The target is a low-complexity protein from Cyanophyceae.

Target sequence: MNGDMLLELYAKGERDFSFANLRGVNLSEVNLCGAIFTRADLVGANLTRTNLWGAKLNETDLTGATLWRANLVGATLHRAILNGAILIRANISQVDLQEAFLMRTDLRLADLTGANLTGANLTGSDLRYANLRLADMTGANLQLADFTGASLAETNLLQTNLIGESSQRRH

Starting minibinder sequence: MNFEILNLKDEEDKKKAKEFFKRFKENLDDYSQYTDIYKLVDAIIIDFYDQSYEEGIPLTEIDDADKFVRELLNS

A model of the two together, with the target as the first chain:
């Protein structure tokens, strides 16, 4: 399925694109509010400034996708694969990213306010200047993640290697 | 960016911040490769934060980053 076909179907009221092969598709700057991409292949897709409000992206493969300034508010991404994706300045507030794979993901300046990142793998991710206020990162793997300048007020970091490492290093 | 919004009370911190903003503005990198305004704005903001943290400048947040960059580019 190519991007033009998807957009035509979406305009006709179709919302379910589960299992679709959308590898490398250009869907930048479009409205896909409420679209369902469960287990779709979006590897390397261009979703720059795409409106994905309330989208269902559970178990979606977004490896290396570009989500620069994308709007993901209210979306679900349970166990989605975002390894190597670019989410600079993306709005991921209140998003469900439980158990997602975010290894080496670029999240600089992203808004993760109130996001559910429980059990997520953030190994080597770039979270510089991100807003993580009220986020739940319980049990997340934060090895090699960069939090320089991130906002961490009321962030839940229990059972992460960040809290454990800090305690050990202080003594 | 408005230094008054940052609520810096230490005069040495205010002086450091003002001097940093002046240097950053006078030594802006070449961003001509960016034809997308949003990528341009974000690249400038990232460079600003990277340099401020590298120099230990007492800045915590920018309330309106897009406004800061627009003001920087118009001066």
């Amino acid at each position: 399925m190519n991007g033009d076909m998807l957009l035509e179907l979406y305009a006709k009221g179709e919302r379910d694109f589960s299992f679709a092969n959308l590898r490398g598709v250009n869907l930048s700057e479009v409205n896909l509010c409420g679209a369902i991409f469960t287990r779709a292949d979006l590897v390397g897709a261009n979703l720059t400034r795409t409106n994905l409000w309330g989208a269902k992206l559970n178990e979606t493969d977004l490896t290396g996708a570009t989500l620069w300034r994308a709007n993901l508010v209210g979306a679900t991404l349970h166990r989605a694969i975002l390894n190597g994706a670019i989410l600079i300045r993306a709005n991921i507030s209140q998003v469900d990213l439980q158990e997602a794979f975010l290894m080496r993901t670029d999240l600089r300046l992203a808004d993760l306010t109130g996001a559910n990142l429980t059990g997520a793998n953030l190994t080597g991710s770039d979270l510089r200047y991100a807003n993580l206020r009220l986020a739940d990162m319980t049990g997340a793997n934060l090895q090699l993640a960069d939090f320089t300048g991130a906002s961490l007020a009321e962030t839940n970091l229990l059972q992460t290697n960040l809290i454990g490492e800090s305690s050990q290093r202080r003594h | 960016m408005n230094f008054e919004i940052l609520n810096l009370k230490d005069e040495e911190d205010k002086k450091k911040a003002k001097e940093f903003f002046k240097r950053f503005k006078e030594n802006l990198d070449d961003y001509s490769q960016y034809t997308d305004i949003y990528k341009l704005v974000d690249a400038i903001i990232i460079d600003f934060y990277d340099q401020s943290y590298e120099e230990g400048i007492p800045l915590t947040e920018i309330d309106d980053a897009d406004k800061f960059v627009r003001e920087l580019l118009n001066s």

No experiment stands behind these structures or binding outcomes; all are computed predictions.

Q: Could Glu61→Ala + Asp66→Val boost the starting binder's affinity for the target?

A: No, binding is predicted to fall sharply. Binder Glu61, in a loop, forms a salt bridge with target Arg133, while Asp66 in helix 3 pairs with target Arg69 and Arg89. Without these acids, the variant has no reliable placement. Lost charge pairing is the likely cause, though neither substitution is isolated.

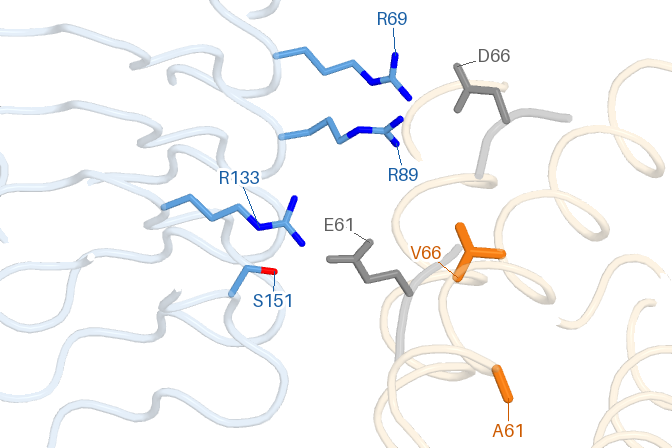
Glu61→Ala + Asp66→Val overlaid on the earlier pose, with old side chains gray, new ones orange, and target Arg69, Arg89, Arg133 and Ser151 blue. Throughout, dashed lines are the polar contacts of just the one model drawn; the text goes by what most predictions agree on, which may be fewer bonds.

Q: Does Ile37→Phe + Ile62→Leu reduce binding to the target?

A: No, it increases predicted binding, and both substitutions enter the running best. Neither binder position, 37 in helix 2 or 62 in helix 3, touches the target consistently before or after, so the contacts do not explain the gain.

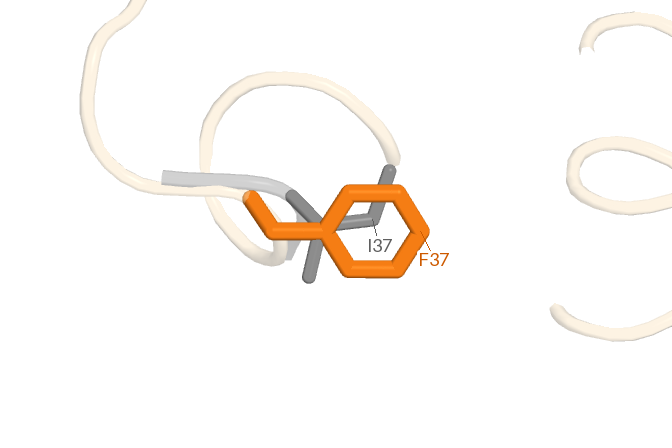
Ile37→Phe, with no target residue near enough to draw.

Q: Is binding preserved in the Asp42→Glu variant?

A: No, it is predicted to be greatly reduced. Binder Asp42, in helix 2, hydrogen-bonds to target Trp68, rests against Trp68 and Arg89, and forms salt bridges with Arg69 and Arg89. Glutamate keeps the charge but adds a methylene, and the binder's placement becomes uncertain. This suggests that length matters here.

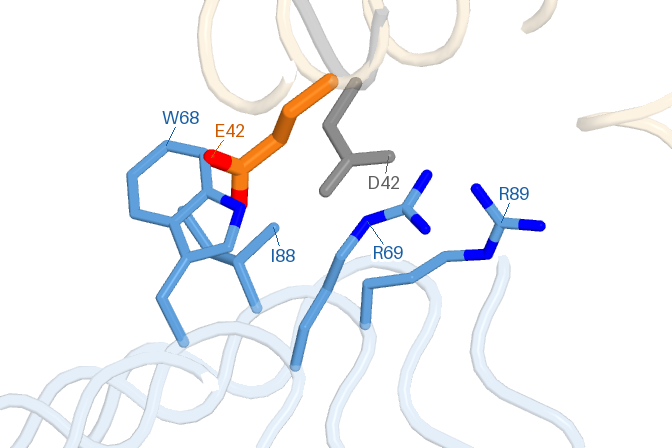
Asp42→Glu overlaid on the earlier pose, beside target Trp68, Arg69, Ile88 and Arg89.

Q: Is binding enhanced by Lys39→Gln?

A: No, predicted binding is essentially unaltered, and the running best keeps lysine. Either side chain lies against target Trp68 from the binder's helix 2, so this contact appears not to need a positive charge.

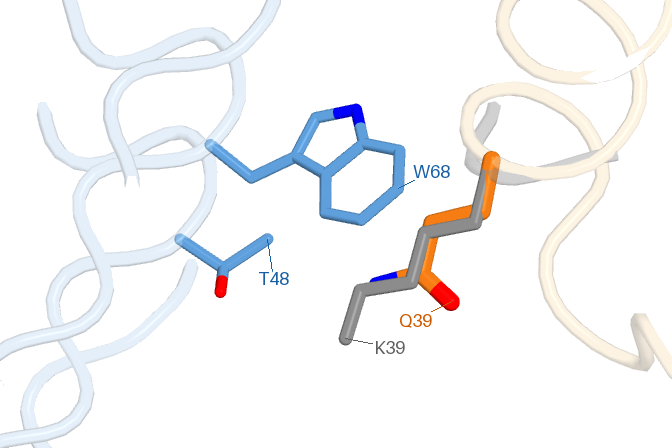
Lys39→Gln beside target Thr48 and Trp68.

Q: Does Asp36→Glu + Asp42→Met reduce the binder's affinity?

A: Yes, computed affinity drops steeply, and no dependable bound arrangement emerges. Binder Asp36, in a loop, pairs with target Arg49 while sitting near the like charge of target Glu29. Glutamate preserves that charge, whereas methionine at 42 cannot form salt bridges with target Arg69 and Arg89. Methionine is the likelier culprit, but the effects are not separated.

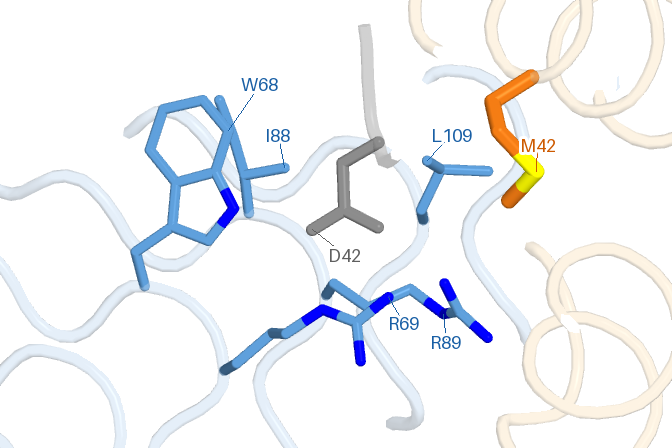
Asp42→Met overlaid on the earlier pose, near target Trp68, Arg69, Arg89 and Leu109.

Q: Is Asp42→Thr a gain-of-affinity substitution?

A: No, predicted affinity is much lower, and the binder cannot be placed with confidence. Threonine is small and can hydrogen-bond, but it is branched and offers no charge to target Arg69 and Arg89. Polarity alone seems insufficient to replace aspartate.

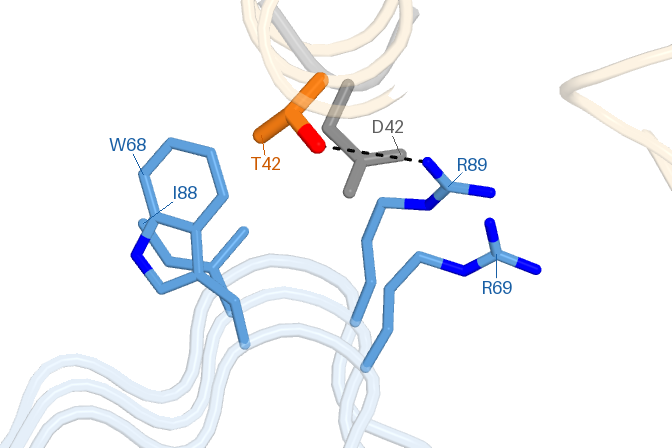
Asp42→Thr beside target Trp68, Arg69, Ile88 and Arg89.

Q: Could Phe24→Val boost the binder's affinity?

A: Yes, a large boost is predicted, and this variant becomes the running best. Position 24, in binder helix 1, makes no lasting target contact with either side chain, yet the interface shifts. Binder Lys39 now meets target Thr48, binder Asp42 reaches target Leu109, and binder Leu59 meets target Tyr129. Meanwhile, binder Tyr53 leaves target Tyr129 and Gly149, and binder Glu61 loses its salt bridge to target Arg133. The smaller valine may act indirectly, letting the helices settle differently.

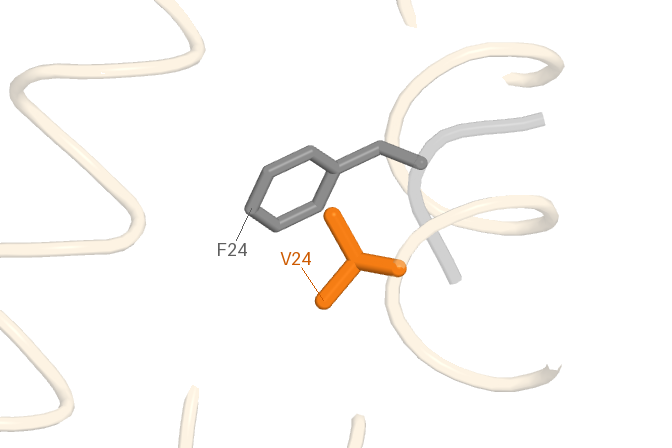
Phe24→Val, with the old binder overlaid on the new pose and no target residue within drawing range.

Q: Does Asp42→Arg reduce binding to the target?

A: Yes, modelled binding falls severely, leaving no trustworthy pose. In the running best, Asp42 nestles among target Trp68, Ile88 and Leu109 and pairs with target Arg69 and Arg89. A long, positive side chain there probably brings both crowding and repulsion.

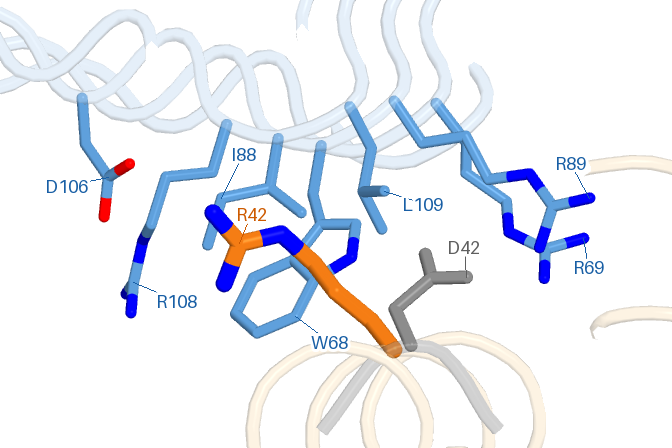
Asp42→Arg overlaid on the earlier pose, near target Trp68, Arg69, Ile88, Arg89 and Leu109.

Q: Is binding preserved in the Lys39→Val variant?

A: No, it is predicted to be far weaker, with the bound position unresolved. Binder Lys39 lies along target Thr48 and Trp68. Valine may be too short to cover the tryptophan ring, and its branching near the backbone may also unsettle helix 2.

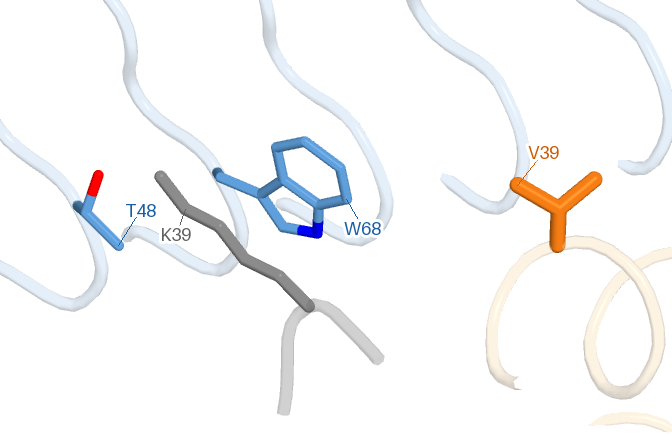
Lys39→Val overlaid on the earlier pose, beside target Thr48 and Trp68.

Q: Is binding enhanced by Lys39→Met + Asp42→Glu?

A: No, predicted binding is diminished. Binder Met39 stays against target Trp68 but loses Thr48. This time binder Glu42 retains the hydrogen bond to target Trp68 and the salt bridges to Arg69 and Arg89, while binder Leu62 gains contact with target Arg89 and Leu109. Glutamate can therefore fit in this setting. The contacts do not clearly explain the decline, and neither substitution can be blamed alone.

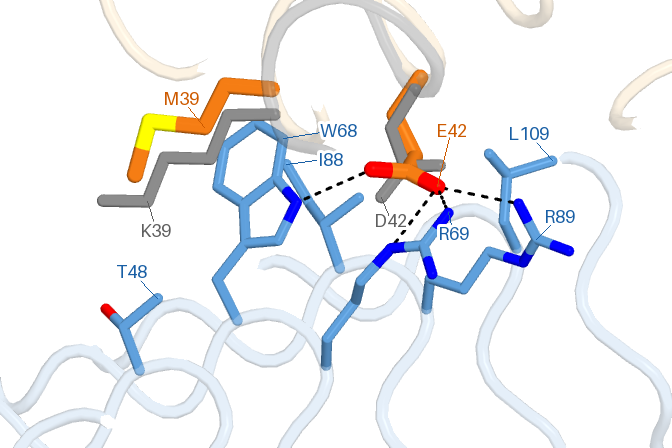
Lys39→Met + Asp42→Glu beside target Thr48, Trp68, Arg69 and Arg89.

Q: Does Lys39→Gln reduce the binder's affinity now that Val24 is present?

A: No, it leaves predicted affinity about as it is, and lysine again stays. Glutamine gives up target Thr48 but still leans on Trp68, suggesting that the tryptophan is the more important partner.

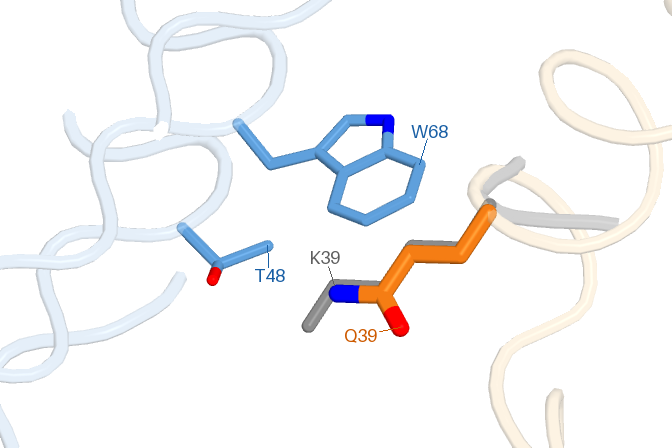
Lys39→Gln with target Thr48 and Trp68.

Q: Is Lys39→Arg a gain-of-affinity substitution?

A: No, it reduces computed affinity. Arginine keeps the contact with target Trp68 and trades packing against target Thr48 for a hydrogen bond. The contacts show no obvious penalty, though the bulky guanidinium group may fit less comfortably than the tip of lysine or glutamine.

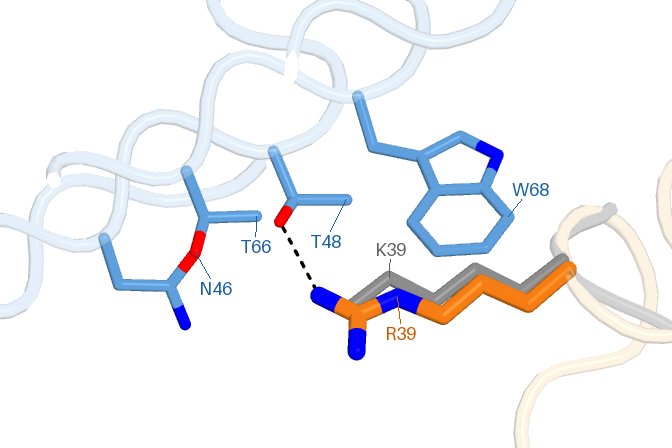
Lys39→Arg beside target Asn46, Thr48, Thr66 and Trp68.

Q: Could Gln33→Glu boost the binder's affinity?

A: No, binding is expected to stay level, and the substitution is not kept. Neither residue at this binder loop position engages the target steadily, so the added charge presumably finds no partner there.

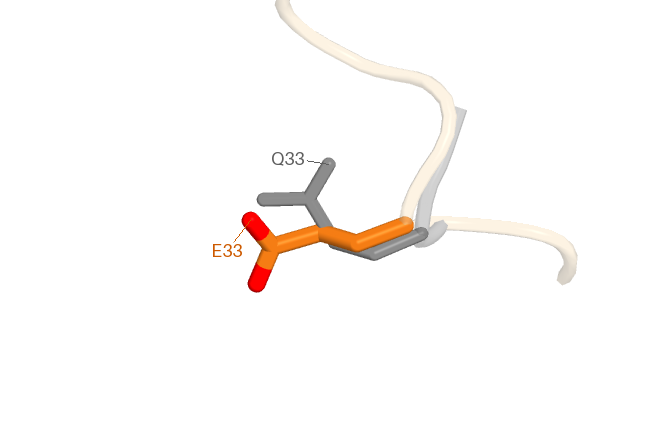
Gln33→Glu, with no target residue close enough to show.

Q: Does Phe3→Ile reduce binding to the target?

A: No, it increases predicted binding and joins the running best. This loop position near the binder's N-terminus has no persistent target contact before or after. Elsewhere, binder Tyr34 comes to rest on target Trp68 and binder Leu62 on target Arg89 and Leu109, while binder Asp42 loses touch with target Leu109. The benefit is probably indirect.

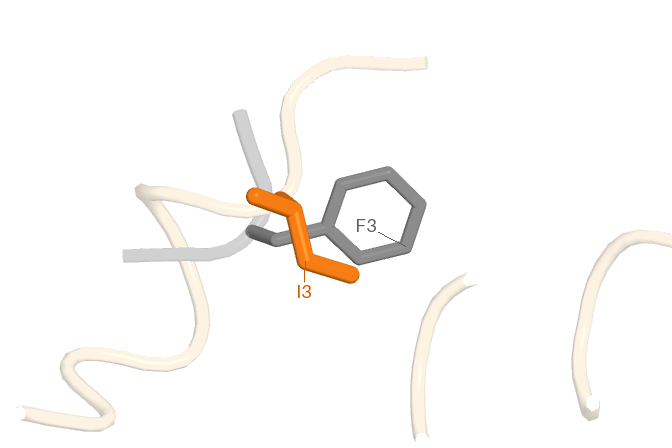
Phe3→Ile, with no target residue near enough to appear.

Q: Is binding preserved in the Asp50→Glu + Leu59→Ile variant?

A: No, it is predicted to drop greatly. Binder Asp50, in helix 2, forms a salt bridge with target Arg128 and hydrogen-bonds to target Tyr129, including through the backbone; glutamate only grazes Tyr129. Binder Leu59, in a loop, sits against target Tyr129 and Gly149, which isoleucine hardly reaches. More distant contacts also disappear, including binder Tyr34 with target Trp68. Shape seems to matter even when charge and hydrophobicity are conserved, although either substitution could be responsible.

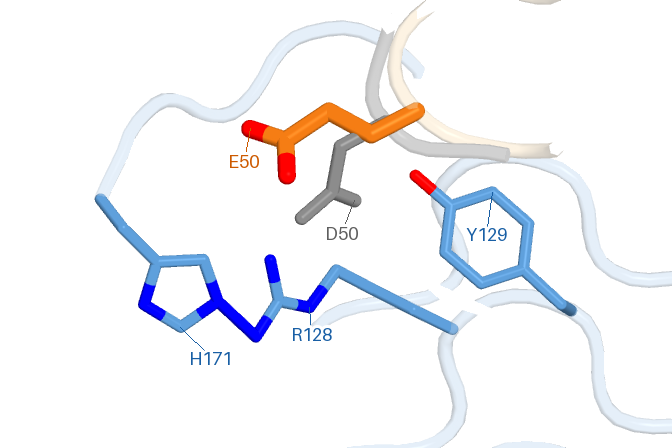
Asp50→Glu beside target Arg128, Tyr129 and His171.

The best design overall carries Phe3→Ile + Phe24→Val + Ile37→Phe + Ile62→Leu. It ranks far above the start in predicted binding, and its interface is modelled with confidence.

Its sequence: MNIEILNLKDEEDKKKAKEFFKRVKENLDDYSQYTDFYKLVDAIIIDFYDQSYEEGIPLTELDDADKFVRELLNS

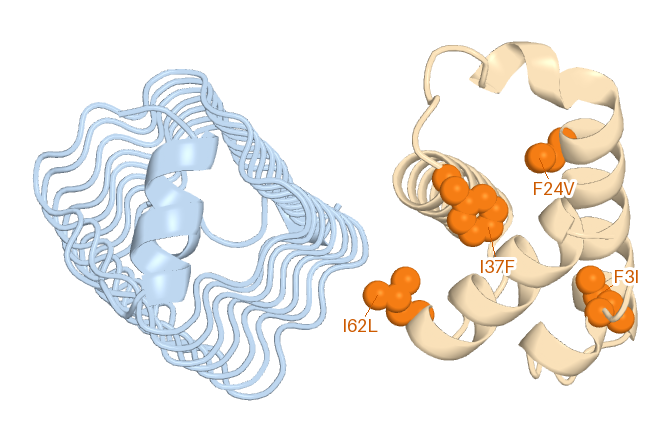
The final complex, with the target pale blue, the binder pale orange, and side chains that differ from the start as orange spheres.

The predictions favor a binder that meets this target's loop arginines with well-placed acids. The clearest case is binder Asp42, beside target Trp68, Arg69 and Arg89. Binder Asp66 pairs with the same arginines, Asp50 with target Arg128 and Asp36 with target Arg49, though these acids are tested only in paired substitutions. At binder position 39, lysine or glutamine suits target Trp68.

Aromatic and aliphatic side chains supply the surrounding modelled packing: binder Tyr34 on target Trp68, binder Tyr38 on target Arg49 and Arg69, binder Ile45, Ile46, Tyr49 and Leu62 around target Leu109, and binder Tyr49 and Leu59 on target Tyr129. Away from the interface, the predictions prefer isoleucine at binder position 3 and valine at 24 to phenylalanine. They disfavor lengthening, neutralizing or reversing the charge of binder Asp42, valine or arginine at 39, and the pairs Glu61→Ala + Asp66→Val and Asp50→Glu + Leu59→Ile.